The target is a type II toxin-antitoxin system RelE/ParE family toxin from Verrucomicrobiota.

Target sequence: MSRTLLYHSAIQREIRGILNYYEDISEQLADDFWDELTSAFDYARRFPFLHHFDPSGRRRCNLKRFPYHFLFLVTDLEIKVTVVRHNSRNPDYGALRR

Starting antibody Fv, with each chain numbered sequentially: VH: EVQLQQSGAELVKPGASVKLSCTASGFFPFLFIMHWVKQRPEQGLEWIGRISFDKGTTKYDPKFQGKATITADTSSNTAYLQLSSLTSEDTAVYYCARGSRLAYWGQGTTLTVSS VL: DIVLTQSQKFMSTSVGDRVSVTCKASQNIGNNLAWYQQKPGQSPKALIYSASTRYSGVPDRFTGSGSGTDFTLTISNVQSEDLAEYFCQQYYNSLYTFGGGTKLEIK

Co-folded model of the target and the binder:
Amino acid sequence: MSRTLLYHSAIQREIRGILNYYEDISEQLADDFWDELTSAFDYARRFPFLHHFDPSGRRRCNLKRFPYHFLFLVTDLEIKVTVVRHNSRNPDYGALRR
Amino acid sequence: EVQLQQSGAELVKPGASVKLSCTASGFFPFLFIMHWVKQRPEQGLEWIGRISFDKGTTKYDPKFQGKATITADTSSNTAYLQLSSLTSEDTAVYYCARGSRLAYWGQGTTLTVSS
Amino acid sequence: DIVLTQSQKFMSTSVGDRVSVTCKASQNIGNNLAWYQQKPGQSPKALIYSASTRYSGVPDRFTGSGSGTDFTLTISNVQSEDLAEYFCQQYYNSLYTFGGGTKLEIK
């Protein structure tokens, strides 16, 4: 029916770091980031082919309010988020994760 | 999805203390902000307080000062609510909820204080 | 000490109807208001935050409106599964408070 959303093992560490950063600014800002990120994960799961390709060849979703994006892989049955990173991060960071 | 699993029902005597727990599991168990809420049928929902998970700082509603102590264990992704000097007024369902907007709620723990 | 008042404790409606639950704050809280649904025997479920923003998975028939002191949760095309108690909650400051709740019966 719909694709299963999966995550590389590094994703929890990446999200934790970002949430801690925003919590130090304000608790509301951390919640806003989490809500936008999780909504974007669901949107990518439902409409993966509406997302453009990163130079690495992976599909990419940019957040609107926050300077972060994630890369993901798509199969017939699954969508796997492989990296969550800042827009200014070295584009090779996490790009080859499977 | 974050899942919040609360400890089981408690039956305790007046004057005792109890410690309730709330453990995050699932994809992203980090608790960064955890709230505790009390519910009695005719009294509705009452916010007890919250803890900032990594900072350890707490805030309480004044009527729960001295009654409630909120702590957290970062290694186990668990928040705790300790209630002291229990009376019949403490009989309630207690919920944990994650996030500054209380977006995700645990299943609740029933506490009964009876002699 | 921000008091939220839900003046209607009980409301009765029928499947297909439109119903509105109101919440009044004792001071201006901007849009720092959330709505929750609690079905019998269940924990609260978050519906709306920032007065009008639905959480993912919440049906379109739930609409939040208002700002400042006067807020409304509107349920259009009411369904039998909407039998629940509805609470507003403010998070304007660090001393969170809840409305007294409105129980919705479906006939």

All structures and effects on binding described here come from computational prediction, not from laboratory measurement.

Problem: Heavy-chain Ser52 in CDR-H2 hydrogen-bonds to target Glu23, while Ser100 and Tyr104 in CDR-H3 hydrogen-bond to target Asp31 and Trp34, respectively. What happens with p.Ser52Arg, p.Ser100Lys and p.Tyr104Gln?

Solution: The design is predicted to destabilize the complex, so the starting antibody remains the parent sequence. No reliable binding pose emerges. Positive charges seem a natural match for this acidic surface, but long side chains may not fit where the serines sat.

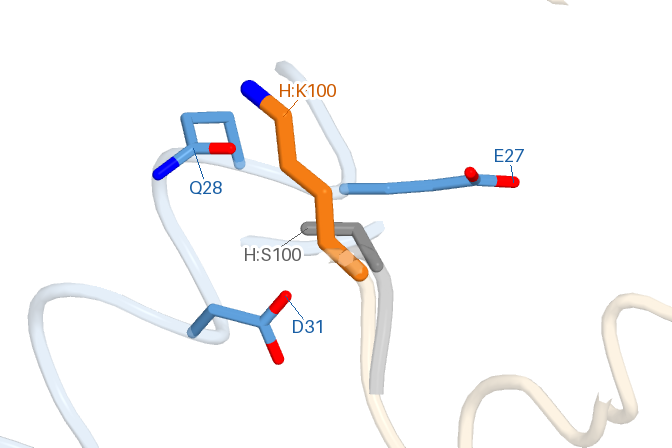
Heavy-chain p.Ser100Lys laid onto the parent's pose near target Glu27, Gln28 and Asp31, with the old side chain gray, the new one orange and the target blue. Dashes in these pictures mark polar contacts in a single prediction; the text counts only contacts that most of the models share.

Problem: Heavy-chain Lys55 in CDR-H2 forms a salt bridge with target Asp24. Light-chain Tyr49 (framework) and Tyr91 (CDR-L3) graze target Asp35 and Gln28, respectively. How does heavy-chain p.Lys55Asn fare with light-chain p.Tyr49Thr and p.Tyr91Arg?

Solution: A much weaker binder is expected, and the parent sequence stays. The pose is uncertain, though neutral asparagine cannot preserve the salt bridge, which may account for part of the loss.

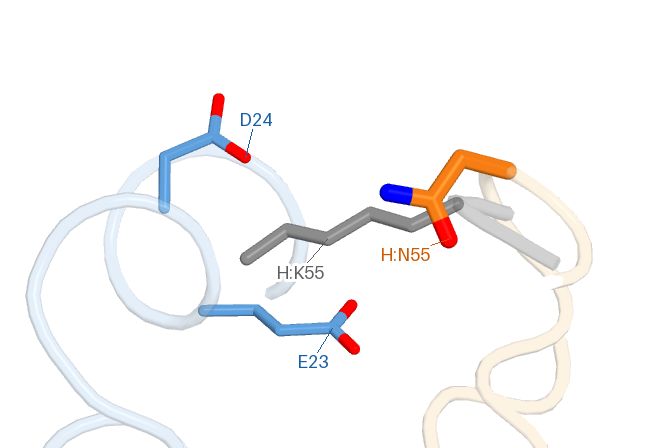
Heavy-chain p.Lys55Asn laid onto the parent's pose beside target Glu23 and Asp24.

Problem: In CDR-H1, heavy-chain Phe28 rests against target Gln12, Ile15 and Trp34, and Ile33 against target Glu27. What follows from p.Phe28Tyr and p.Ile33Tyr, plus p.Tyr104Asn at the hydrogen bond to target Trp34?

Solution: This combination is predicted to destabilize the complex and is set aside. Without a dependable pose, the cause is open. One possibility is that a hydroxyl at heavy-chain position 28 sits poorly in largely nonpolar surroundings.

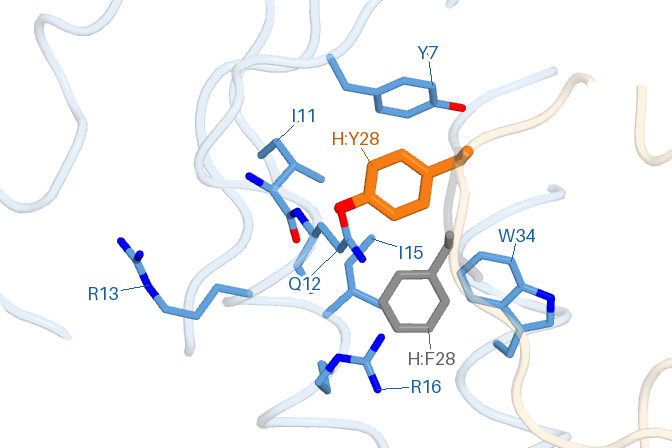
Heavy-chain p.Phe28Tyr among target residues including Tyr7, Gln12, Ile15 and Trp34.

Problem: Heavy-chain Phe30 in CDR-H1 lies against target Arg16 and Leu19, and Ser100 contacts target Glu27 and Asp31. What do p.Phe30Tyr and p.Ser100Arg do?

Solution: The result is expected to be a weaker binder, leaving the parent sequence in place. Its position on the target is unresolved. As with lysine, a positive charge at heavy-chain position 100 brings no evident benefit, although neither was tested alone.

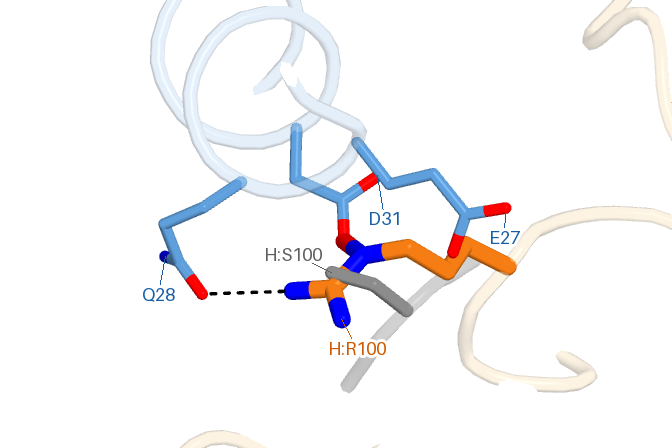
Heavy-chain p.Ser100Arg near target Glu27, Gln28 and Asp31.

Problem: Heavy-chain Arg101 in CDR-H3 hydrogen-bonds to target Asp31 and forms salt bridges with Asp32 and Asp35 on the same helix. What is the effect of heavy-chain p.Arg101Tyr with light-chain p.Tyr49Trp, at the edge of target Asp35?

Solution: The pair is predicted to destabilize the complex severely and is dropped. No trustworthy pose is found, but removing a positive charge from this aspartate cluster is a plausible cause.

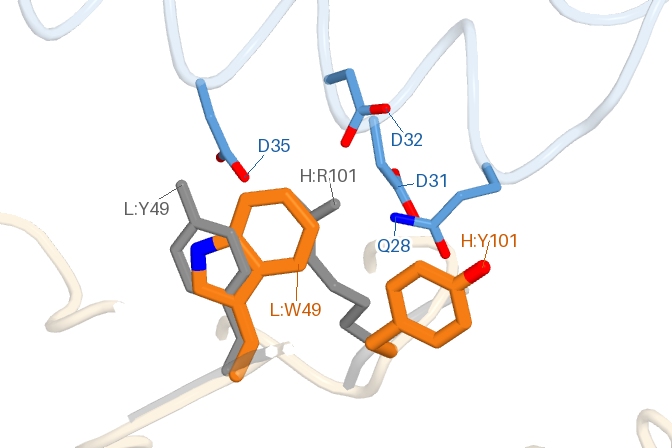
Heavy-chain p.Arg101Tyr and light-chain p.Tyr49Trp laid onto the parent's pose near target Asp31, Asp32 and Asp35.

Problem: In CDR-H3, heavy-chain Arg98 brushes target Leu19 and Trp34, while Ser100 and Arg101 both hold target Asp31. What comes of p.Arg98Ala, p.Ser100Asp and p.Arg101Lys?

Solution: This design is expected to be a far weaker binder, so the parent sequence stands. The pose is again unclear. The new aspartate may repel target Glu27 and Asp31, and lysine keeps the charge but lacks arginine's broad hydrogen-bonding group.

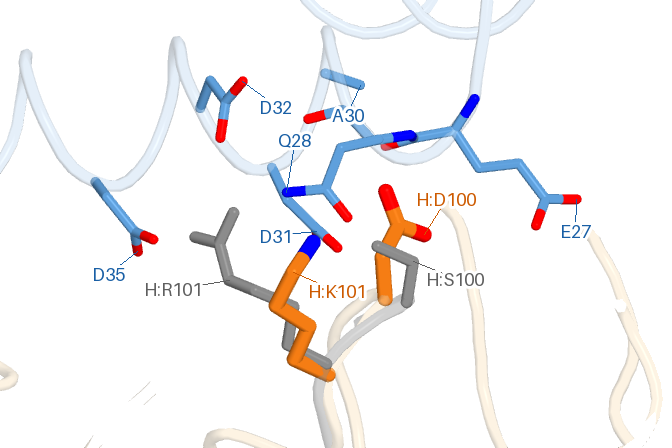
Heavy-chain p.Arg101Lys and p.Ser100Asp laid onto the parent's pose near target Glu27, Asp31, Asp32 and Asp35.

Problem: Heavy-chain Ser52 and Ser100 hydrogen-bond to target Glu23 and Asp31, respectively. How do p.Ser52Glu and p.Ser100Phe change things?

Solution: Together they are predicted to stabilize the complex greatly, and this design becomes the parent sequence. Heavy-chain Phe100 spreads across target Glu23, Glu27, Ala30 and Asp31 while keeping the backbone hydrogen bond to Asp31. The pose shifts, and heavy-chain Phe27 in CDR-H1 reaches target Leu5 and Asp42.

A ring can cover the nonpolar stems of acidic side chains, which may explain the gain. Heavy-chain Glu52 lands near the like charge of target Glu23, and the two edits' contributions cannot be separated.

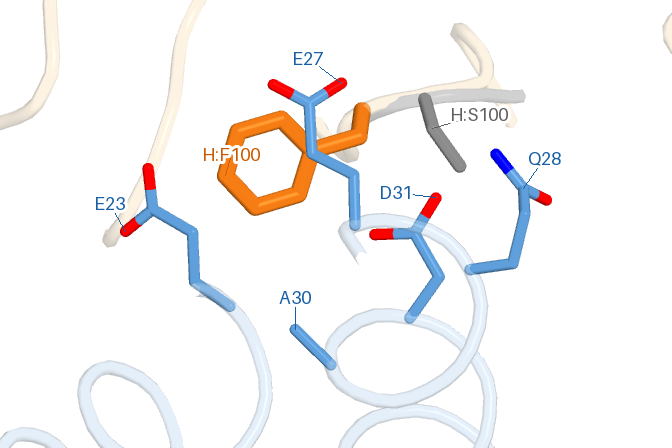
Heavy-chain p.Ser100Phe beside target Glu23, Glu27, Ala30 and Asp31.

Problem: Heavy-chain Phe32 in CDR-H1 now leans on target Leu19 and Asn20, while light-chain Ser94 in CDR-L3 has no lasting target contact. What about heavy-chain p.Phe32Arg with light-chain p.Ser94Val?

Solution: The prediction is a much weaker binder, and neither edit is kept. Heavy-chain Arg32 gains a hydrogen bond to target Asn20 and a salt bridge with Glu23, while light-chain Val94 stays clear of the target. However, the pose moves and heavy-chain Phe27 loses its recent contacts, which may outweigh the new bonds.

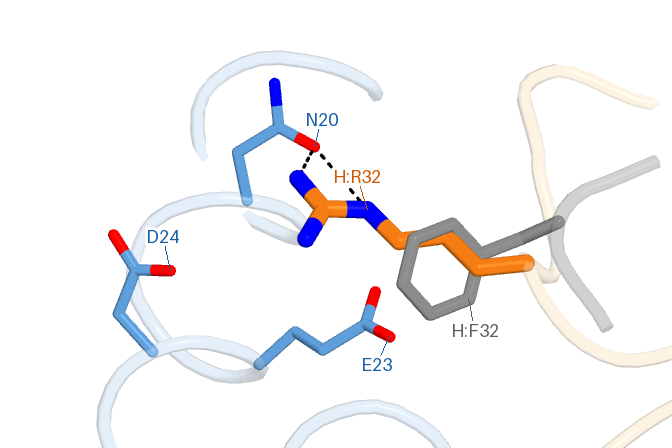
Heavy-chain p.Phe32Arg near target Asn20, Glu23 and Asp24, with the parent laid onto the new pose.

Problem: Heavy-chain Phe30 touches target Gln12, Ile15, Arg16, Leu19 and Trp34, Phe32 meets target Leu19 and Asn20, and Ile33 no longer makes a steady contact. What results from p.Phe30Ser, p.Phe32Arg and p.Ile33Pro?

Solution: These edits are predicted to stabilize the complex, and all enter the parent sequence. Heavy-chain Ser30 hydrogen-bonds to target Gln12. Heavy-chain Arg32 now lies against target Trp34 and forms salt bridges with Glu23 and Asp31, while heavy-chain Phe28 picks up target Ile11 and Gln12.

The same arginine appeared in the previous design, so context seems to matter. The smaller serine and the proline, which stays off the target, may let the loop settle differently.

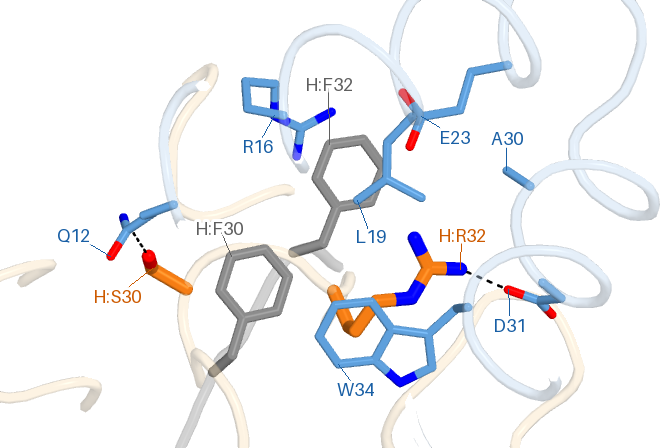
Heavy-chain p.Phe32Arg and p.Phe30Ser with target Gln12, Glu23, Asp31 and Trp34.

Problem: Heavy-chain Arg98 skims target Trp34, Phe100 covers target Glu23, Glu27 and Asp31, and Arg101 pairs with target Asp32 and Asp35. How does CDR-H3 respond to p.Arg98Lys, p.Phe100Leu and p.Arg101Tyr?

Solution: The design is predicted to destabilize the complex sharply and is not carried forward. Heavy-chain Lys98 has no steady contact, and Leu100 gives up target Glu23 and Glu27. Heavy-chain Tyr101 hydrogen-bonds to target Gln28 and Asp32, but these neutral bonds probably cannot replace the salt bridges.

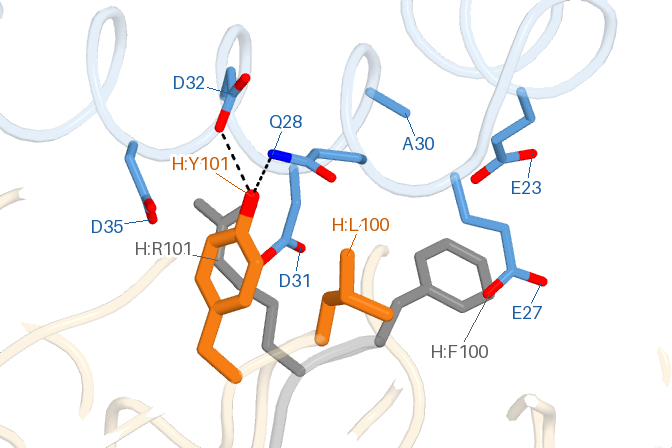
Heavy-chain p.Arg101Tyr and p.Phe100Leu along target Glu23, Glu27, Gln28, Asp31, Asp32 and Asp35.

Problem: Heavy-chain Arg50 in CDR-H2 forms a salt bridge with target Glu27, which heavy-chain Phe100 also touches. Where do p.Arg50Pro and p.Phe100His lead?

Solution: A weaker binder is expected, so the parent sequence is unchanged. Proline loses the salt bridge, and histidine keeps target Glu27 and Asp31 but misses Glu23. Heavy-chain Arg32 also ends up near the like charge of target Arg16. Any of these could contribute.

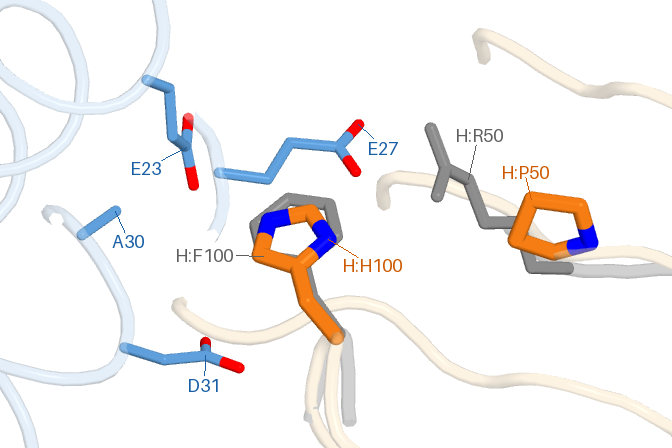
Heavy-chain p.Phe100His and p.Arg50Pro near target Glu23, Glu27 and Asp31.

Problem: Heavy-chain Phe53 in CDR-H2 has no regular target contact, heavy-chain Gly99 in CDR-H3 grazes target Asp31, and light-chain Tyr91 rests on target Gln28. What happens with heavy-chain p.Phe53Pro and p.Gly99Asp plus light-chain p.Tyr91Leu?

Solution: The trio is predicted to stabilize the complex and forms the new parent sequence. Light-chain Leu91 keeps the contact with target Gln28, and heavy-chain Pro53 stays off the target. Heavy-chain Arg101 gains a salt bridge with target Asp31, while heavy-chain Arg32 loses its bridge to target Glu23.

Heavy-chain Asp99 sits close to target Asp31 and Asp35, where repulsion would be expected. The contacts do not readily explain the gain, and changes in loop shape may be involved.

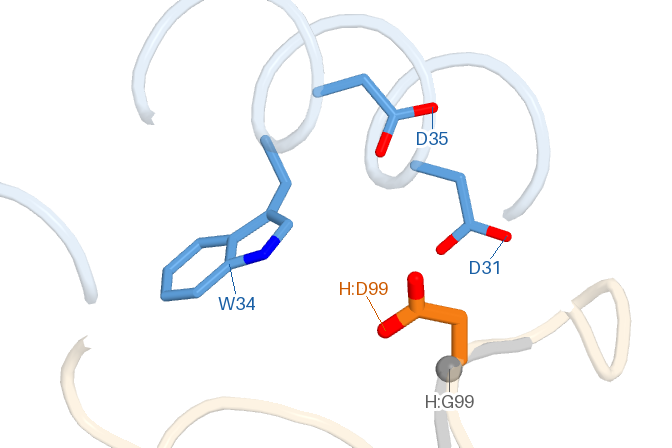
Heavy-chain p.Gly99Asp near target Asp31, Trp34 and Asp35.

Problem: Heavy-chain Leu31 in CDR-H1 nestles among target Gln12, Ile15, Arg16 and Trp34, while heavy-chain Arg32 and Phe100 both engage target Asp31. What do p.Leu31Ser, p.Arg32Ser and p.Phe100Asp bring?

Solution: This is expected to be a far weaker binder and is discarded. No pose can be trusted. The serines likely sacrifice nonpolar contact and a salt bridge, while aspartate adds negative charge to an acidic patch.

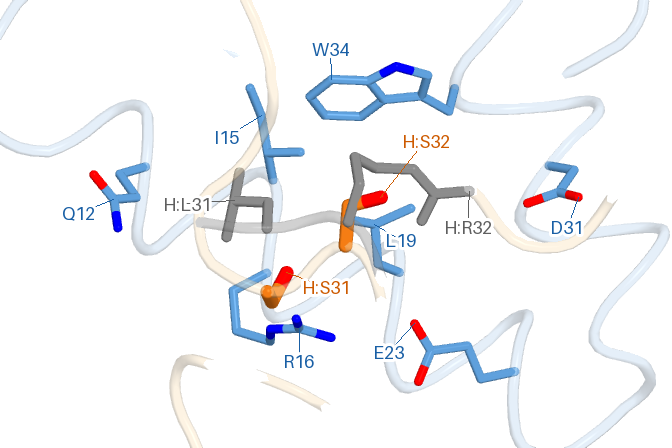
Heavy-chain p.Leu31Ser and p.Arg32Ser laid onto the parent's pose near target Ile15, Arg16, Asp31 and Trp34.

Problem: Heavy-chain Phe28 contacts target Tyr7, Ile11, Gln12 and Ile15, and heavy-chain Arg101 binds target Gln28, Asp31, Asp32 and Asp35. How do p.Phe28Tyr and p.Arg101Met fare?

Solution: Major destabilization of the complex is predicted, and the parent sequence stays. The pose is undetermined, but methionine offers length without charge, so it cannot maintain the salt bridges.

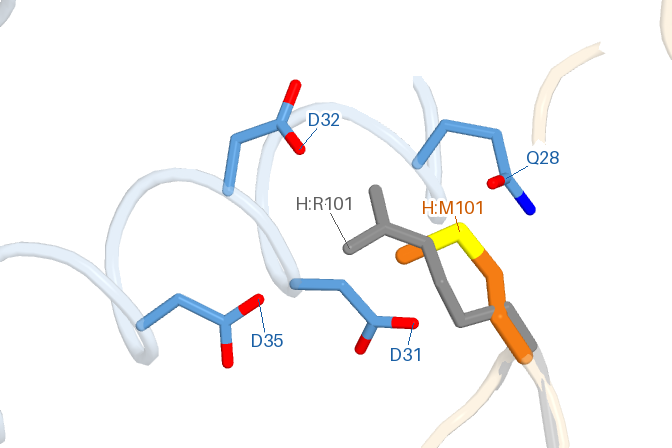
Heavy-chain p.Arg101Met laid onto the parent's pose beside target Gln28, Asp31, Asp32 and Asp35.

Problem: Heavy-chain Phe28 sits by target Ile11 and Ile15, and heavy-chain Phe100 spans target Glu23, Glu27 and Asp31. What if p.Phe28Tyr is paired with p.Phe100Leu?

Solution: Though both edits look conservative, the design is expected to be a much weaker binder and is not kept. Heavy-chain Tyr28 retains target Tyr7 and Gln12 but loses both isoleucines, and heavy-chain Leu100 no longer reaches target Glu23. Both sites appear to suit phenylalanine's flat, nonpolar ring.

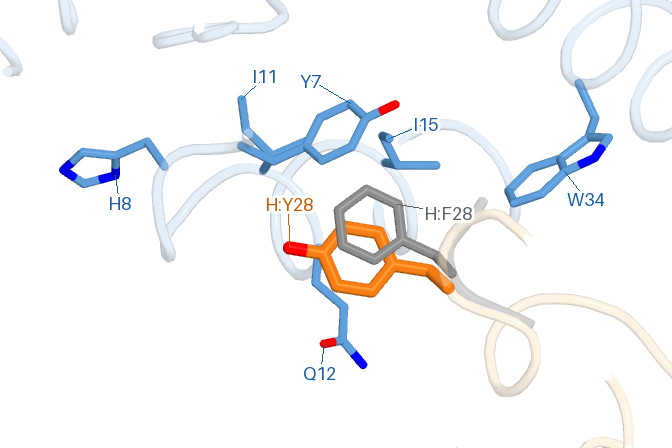
Heavy-chain p.Phe28Tyr with target Tyr7, Ile11, Gln12 and Ile15.

Problem: Heavy-chain Asp99 lies near target Asp31 and Asp35, and its neighbor Phe100 covers target Glu23, Glu27 and Asp31. What is the effect of p.Asp99His and p.Phe100Asn?

Solution: The pair is predicted to destabilize the complex, so the parent sequence holds. Heavy-chain His99 removes the like-charge pairing and touches target Trp34, and heavy-chain Asn100 adds hydrogen bonds to target Asp31 and the Glu27 backbone. Losing the ring's coverage, along with the hydrogen bond from heavy-chain Arg101 to the target Gln28 side chain, may cost more than these gains repay.

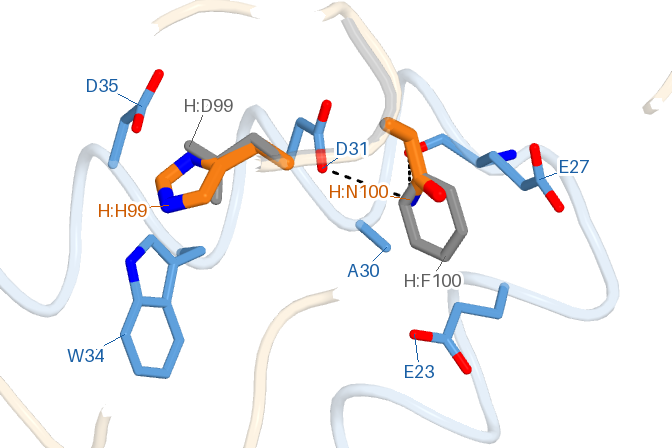
Heavy-chain p.Phe100Asn and p.Asp99His near target Glu23, Glu27, Asp31, Trp34 and Asp35.

The best design overall carries heavy-chain p.Phe30Ser, p.Phe32Arg, p.Ile33Pro, p.Ser52Glu, p.Phe53Pro, p.Gly99Asp and p.Ser100Phe, with light-chain p.Tyr91Leu. It is expected to be a far stronger binder than the starting antibody, and its interface is modelled with confidence.

Final sequence: VH: EVQLQQSGAELVKPGASVKLSCTASGFFPSLRPMHWVKQRPEQGLEWIGRIEPDKGTTKYDPKFQGKATITADTSSNTAYLQLSSLTSEDTAVYYCARDFRLAYWGQGTTLTVSS VL: DIVLTQSQKFMSTSVGDRVSVTCKASQNIGNNLAWYQQKPGQSPKALIYSASTRYSGVPDRFTGSGSGTDFTLTISNVQSEDLAEYFCQQLYNSLYTFGGGTKLEIK

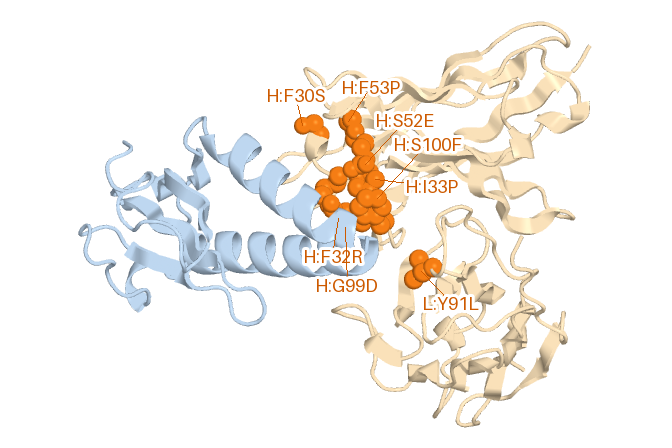
The final complex, with the target pale blue, the binder pale orange and the side chains that differ from the start as orange spheres.

The predictions favor a binder that meets this mostly helical surface with two kinds of chemistry. Target Tyr7, Ile11, Ile15, Trp34 and Phe41 form a patch suited to nonpolar side chains, supplied by heavy-chain Phe27, Phe28 and Leu31, with heavy-chain Ser30 hydrogen-bonding to nearby target Gln12. The acidic stretch takes well-placed positive charges: heavy-chain Arg101 at target Asp31, Asp32 and Asp35, heavy-chain Arg32 at target Asp31, heavy-chain Arg50 at target Glu27, and heavy-chain Lys55 at target Glu23. Within that stretch, phenylalanine is favored at heavy-chain position 100. Target Arg16 pairs with heavy-chain Glu52 and Asp54, and the light chain contributes only Leu91 against target Gln28.

Because edits always came in groups, the cautions rest on recurring patterns. The predictions argue against replacing heavy-chain Arg101, adding a hydroxyl to heavy-chain Phe28, or exchanging heavy-chain Phe100 for a charged, polar or smaller side chain. They favor keeping nonpolar coverage and established salt bridges over adding bonds at their expense.